User: The target is a response regulator from Verrucomicrobium, possibly just one domain of it.

Target sequence: MPVTSFPPLDQHVVSIAVVDDHSIICAVFRSIAEDTPGLTFAWSAPDVRQGAAALQRELPDLLVVDVNLPDGSGYELARQALQEHRSLKVLVVSTNEGRVYSEQAHKAGARGFVNKNTSPDELLHAINTIRSGGTYFNPALKEPGLA

Starting minibinder: HEEGGGESEEERERRRRLRRMKNFLIMIMWRLAKIINRLERELERIEESEDGGDEDSRMIKRMLRFMIEVLEEMVEVLLEMLEAVRQQ

In silico complex, binder last:
Amino acid sequence: MPVTSFPPLDQHVVSIAVVDDHSIICAVFRSIAEDTPGLTFAWSAPDVRQGAAALQRELPDLLVVDVNLPDGSGYELARQALQEHRSLKVLVVSTNEGRVYSEQAHKAGARGFVNKNTSPDELLHAINTIRSGGTYFNPALKEPGLA
Amino acid sequence: HEEGGGESEEERERRRRLRRMKNFLIMIMWRLAKIINRLERELERIEESEDGGDEDSRMIKRMLRFMIEVLEEMVEVLLEMLEAVRQQ
């Protein structure tokens, strides 16, 4: 089968890094990145301090950040990283539900917010939306008819 | 294998099976993370409310820690399985 209909997504490889103190979450995003053409996994870190240090060593295209980290706020990490690196895109993840958490991610400059209760397919959809230049915020909480 | 870089149908089916296995493992891992997080929140709540109070609270905290430990062991097994699938 020829692959001439569209350029492969691997021409624009998007690197993903994760800051989350739960290793299982880091493993989920690593697996998604390794299984998805055009994505690669850069690094993971368990807290704010190590995440900030890793950003200085290797800037990813997409940073996935947990809201609650043992040494600080994922929102503050995201805000500071975005101030320092204008090309960086951020996806915030949280176990908390509700519009306020999605709105806080948006205020921090993130390109998206997902609840950790969502499916792996929705995680991939969020990643694909953001790497295509879009935003992904909490659409499962919308009433019917809201865009 | 078909010449010219083509993949045999048998190879495509194997690749699809491996992808399904990975997705299933990821789904389980994601749900386990939710459960662990809920247990950690409950443990934190008890520790903040009456950390030296009574024996029942100390017993419940020990039970929650053990449950989290068991679930984390399950995560390690799942991570090993996921890595084994990747290496195929």

Model: All structures and binding effects here are computed rather than measured, so experiments might disagree.

User: What does R41D do in the binder's first helix?

Model: Predicted affinity is essentially unchanged, so the starting design remains the current lead. Arg41 only grazes the target's Thr95, and Asp41 makes no lasting contact, so little seems to be at stake.

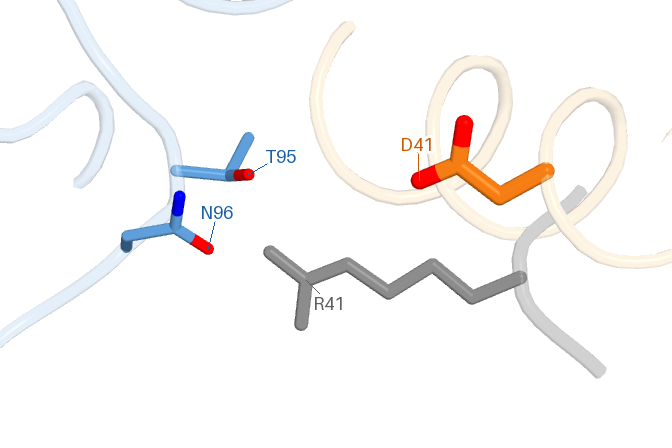
R41D near target Thr95 and Asn96, with the old side chain gray, the new one orange and target residues blue. Here and below, any dashes link polar atoms that lie close in one sampled model; the text follows the consensus of the predictions, so the two can differ.

User: What about W30E with E40M?

Model: The pair is computed to be unfavorable, and its placement is too uncertain to read contacts from. In the current lead, Trp30 lies against the target's Ile25, Val28, Phe29 and Leu123 and hydrogen-bonds to the backbone of Lys116 and Thr118. The binder's Glu40 hydrogen-bonds to target His22. A charge probably suits that greasy patch poorly, but either substitution could be responsible.

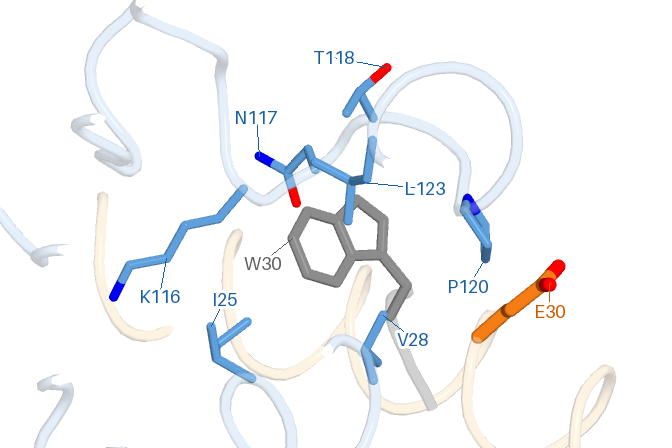
W30E amid target Ile25, Val28, Lys116, Thr118 and Leu123.

User: And M29R, W30A, E40S and V75W together?

Model: The predicted effect is negative, again without a reliable binding arrangement. The binder's Met29 ordinarily covers target Ile24 and Val28, and Val75, on its second helix, also meets Ile24. Adding charge and bulk there while removing the large Trp30 ring could spoil the hydrophobic fit, though no single cause is isolated.

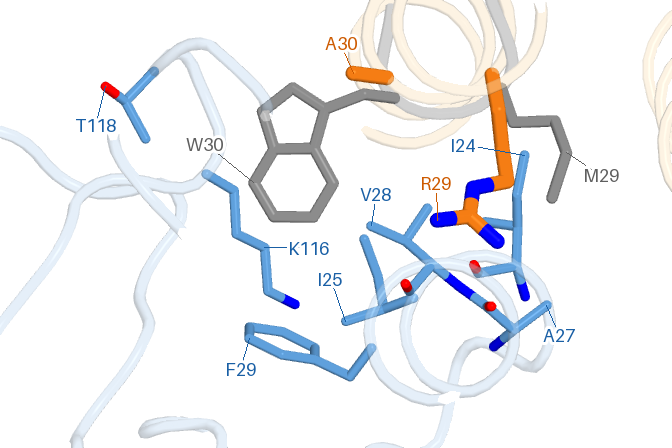
W30A and M29R, overlaid on the earlier design's pose, near target Ile24, Ile25 and Val28.

User: What happens with R86E alone?

Model: Predicted affinity falls, and the model cannot place the binder with confidence. Arg86, on the second helix, forms a salt bridge with target Glu34. Reversing its charge plausibly turns that attraction into repulsion.

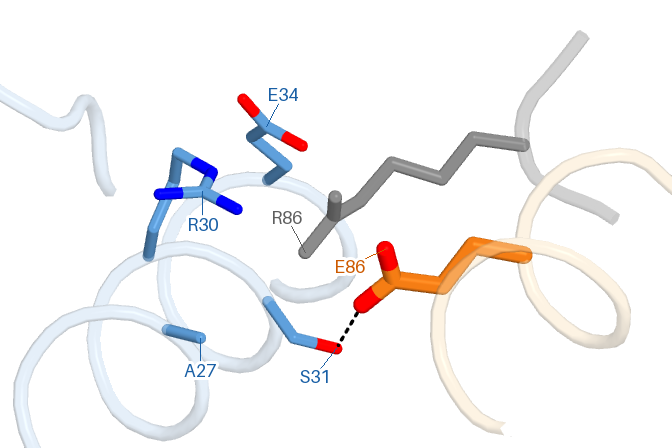
R86E near target Arg30, Ser31 and Glu34.

User: How do W30L and K34F fare?

Model: They are computed to be favorable, and this design becomes the current lead. Leu30 gives up tryptophan's backbone hydrogen bonds but nestles against the target's Val28, Ile32, Pro120 and Leu123. Phe34 rests on target Lys116, whereas Lys34 touches Asn117. Both offer nonpolar surface that may fit better, but their contributions cannot be separated.

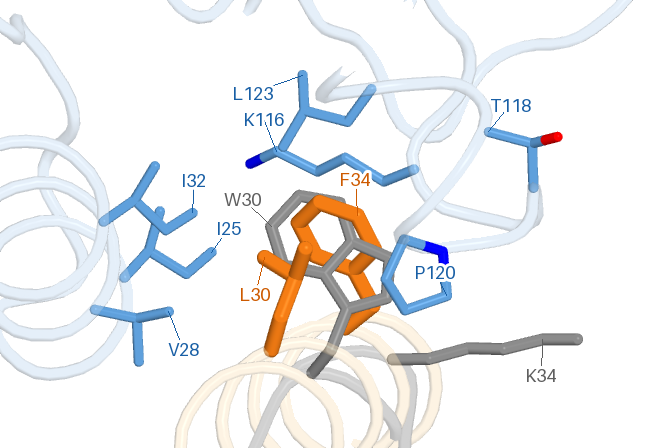
W30L and K34F with target Val28, Ile32, Lys116, Pro120 and Leu123.

User: Does F34Y make a difference?

Model: The predicted effect is neutral, and Phe34 stays. The binder's ring moves from target Lys116 to Asn117, and the added hydroxyl finds no hydrogen bond. Either aromatic residue seems acceptable.

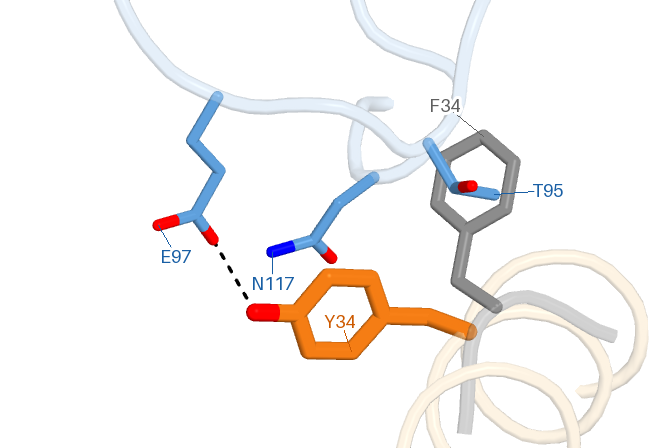
F34Y, with the old binder overlaid on the new pose, near target Thr95, Glu97 and Asn117.

User: What about N37S?

Model: Predicted affinity rises, making this the current lead. Asn37 hydrogen-bonds to target His22 and Lys116, while Ser37 keeps only the Lys116 bond. The binder's Phe34 gains contact with target Ile25, and Glu40 with His22, although Lys22 loses a salt bridge to target Asp35. The smaller side chain may let its neighbors settle closer.

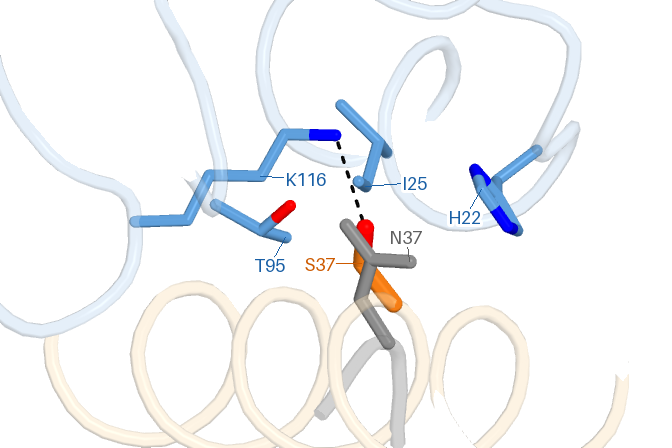
N37S among target His22, Ile25, Thr95 and Lys116.

User: And R86F?

Model: It is computed to be strongly unfavorable. In the current lead, Arg86 pairs with both Glu34 and Asp35 of the target. Phe86 holds no stable contact, and the binder shifts. Together with R86E, this suggests that the acidic patch wants a positive partner.

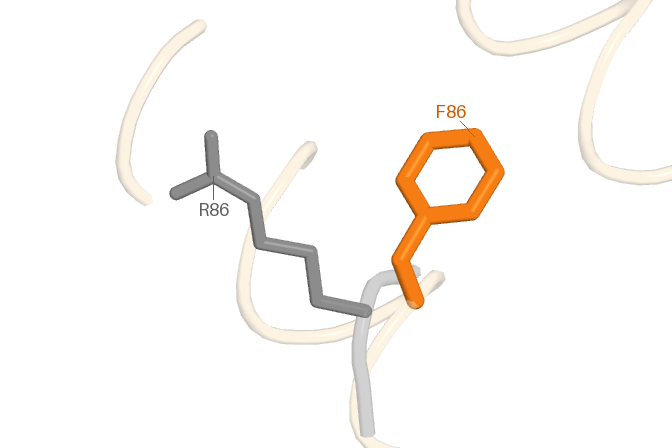
R86F, with the old binder overlaid on the new pose and no target residue close enough to draw.

User: What comes of K22R, R41D, E44K and V75A together?

Model: The predicted effect is positive, and all four enter the current lead. Arg22 forms a salt bridge with target Asp35, which Lys22 only brushes. Lys44 has no persistent partner but removes a negative charge beside target Asp21. Asp41 and Ala75 only skim the target, with Ala75 giving up valine's packing against Ile24. The binder also repositions, bringing its Ile26 onto target Val28 and Pro120. Better charge matching is a plausible explanation, but no substitution can be credited individually.

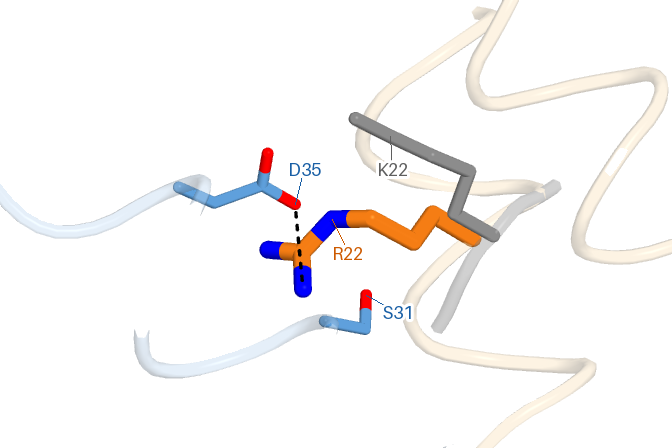
K22R, with the old binder overlaid on the new pose, near target Ser31 and Asp35.

User: How about R22D with E40Y?

Model: Predicted affinity falls sharply. Asp22 replaces the salt bridge to target Asp35 with two neighboring negative charges. Tyr40 leans on target His22 but lacks glutamate's hydrogen bond. Both losses may matter.

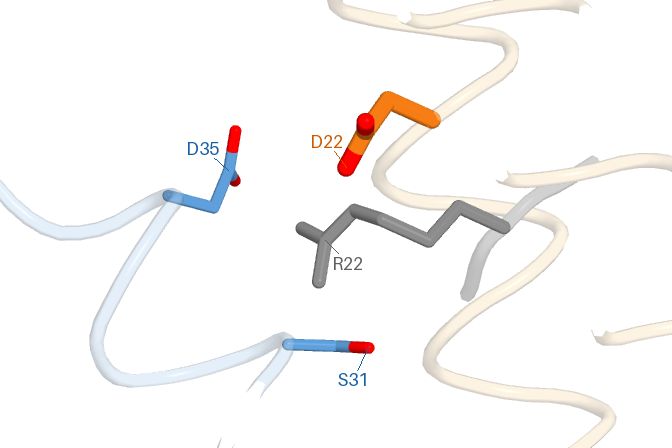
R22D beside target Ser31 and Asp35.

User: What do F34G and S37Y do?

Model: The combination is computed to be unfavorable. Gly34 loses the ring's packing against target Thr95 and Asn117. Tyr37 keeps serine's contact with Thr95 and adds hydrogen bonds to target His22 and Lys116, so extra bonds do not guarantee a gain. The missing ring or the bulkier residue 37 could be the cost.

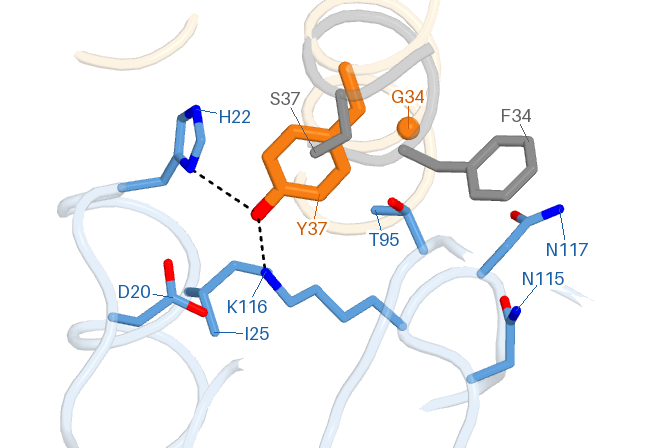
S37Y and F34G near target His22, Thr95, Lys116 and Asn117.

User: And E48R?

Model: Predicted affinity holds about level, and the current lead stands. Neither Glu48 nor Arg48, further along the first helix, engages the target steadily, which probably explains why the charge reversal is tolerated.

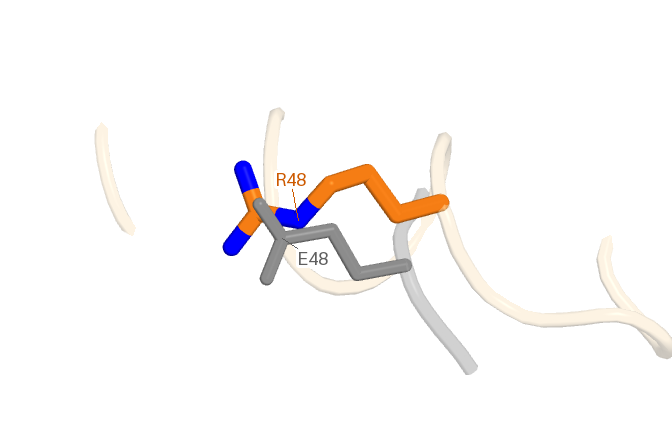
E48R, with no target residue near enough to draw.

User: What about E2P?

Model: It is computed to be neutral and is not kept. Position 2 lies in a loop at the binder's N terminus, where neither glutamate nor proline has a lasting target contact.

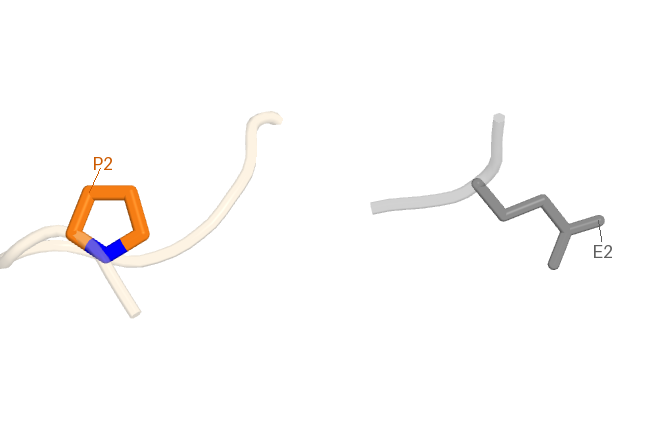
E2P, with the old binder overlaid on the new pose and no target residue within drawing range.

User: What does E40T do by itself?

Model: The predicted effect is negative. Glu40 hydrogen-bonds to target His22, which the shorter Thr40 hardly reaches, and the binder's Leu79 loses contact with target Ile24. With only one substitution involved, this suggests that glutamate's reach to the histidine is useful.

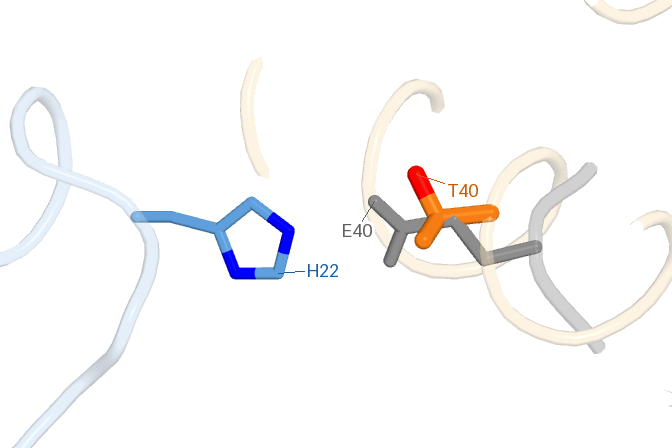
E40T beside target His22.

User: And L30F with E40D?

Model: Predicted affinity falls steeply. Phe30 keeps leucine's contacts with target Val28 and Leu123 but trades Ser119 and Pro120 for Thr118. Asp40 retains the hydrogen bond to target His22, with its charge close to target Asp21. An altered fit or repulsion could contribute, but size alone is a doubtful explanation, since the starting design accommodates tryptophan at 30.

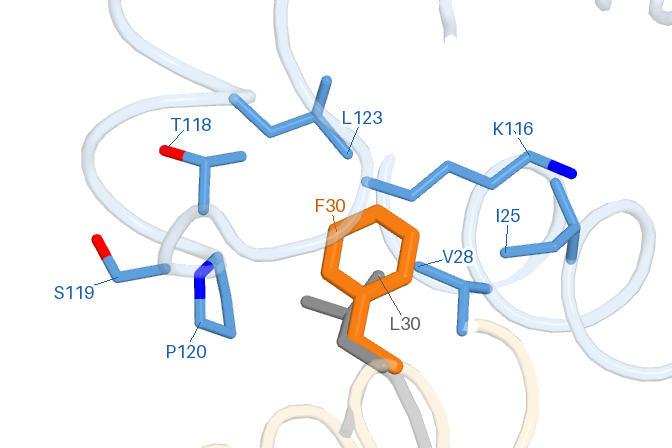
L30F among target Val28, Thr118, Ser119, Pro120 and Leu123.

User: What happens with A33G?

Model: It is computed to be favorable and joins the current lead. Ala33 rests on target Ile25, whereas Gly33 only brushes Ile24 and Ile25. The binder's Leu32 gains contact with target Ile24, and Leu79 with Ser23, while Leu30 loses Val28. Glycine usually destabilizes helices, but removing the methyl group may let this one sit closer. The contacts do not settle the reason.

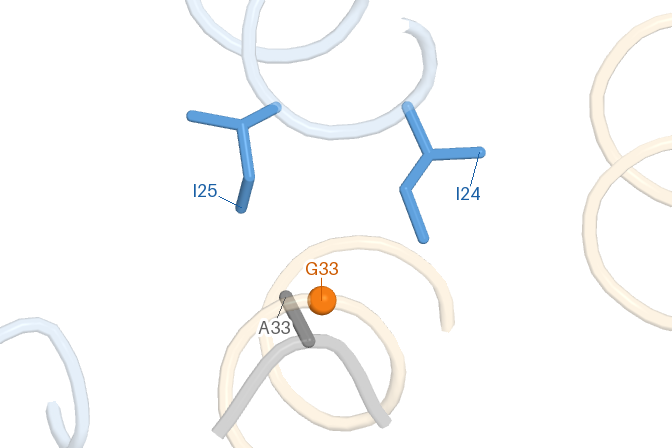
A33G next to target Ile24 and Ile25.

User: Which design is best overall, and what does this target want?

Model: The best is that last design, carrying K22R, W30L, A33G, K34F, N37S, R41D, E44K and V75A. Its predicted affinity is far above the starting design's, and its interface is modelled with confidence.

Final sequence: HEEGGGESEEERERRRRLRRMRNFLIMIMLRLGFIISRLEDELKRIEESEDGGDEDSRMIKRMLRFMIEVLEEMAEVLLEMLEAVRQQ

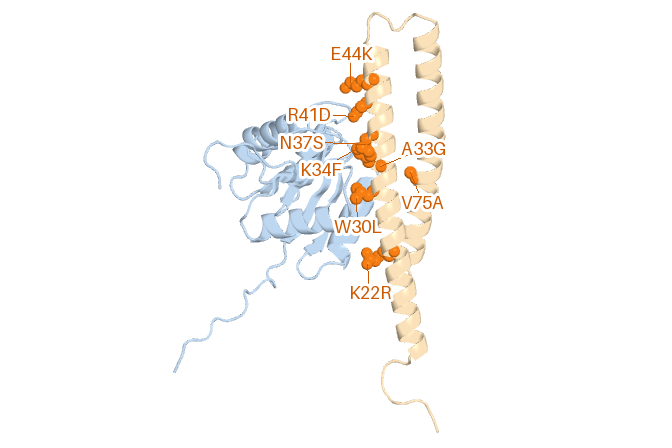
The final complex, with the target pale blue, the binder pale orange and side chains that differ from the start as orange spheres.

The predictions favor a hydrophobic center. Binder Ile26 and Leu30 cover the target surface around Val28, Pro120 and Leu123, while Met29, Leu32, Ala75 and Leu79 gather around target Ile24. They also favor an aromatic ring at binder position 34, against target Thr95, Lys116 and Asn117, flanked by small residues: glycine at 33 and serine at 37.

At the edges, the predictions favor arginines at binder positions 22 and 86, facing target Asp35 and Glu34. Glutamate at 40 is preferred for reaching target His22, even though it ends up near Asp21. Binder positions 2, 41 and 48 tolerate the substitutions tried.

The clearest things to avoid are losing the positive charge at 86 and shortening Glu40 to threonine. Acidic residues at 22 or 30, alanine or phenylalanine at 30, and glycine at 34 with tyrosine at 37 also look unfavorable, though that evidence comes only from combined substitutions.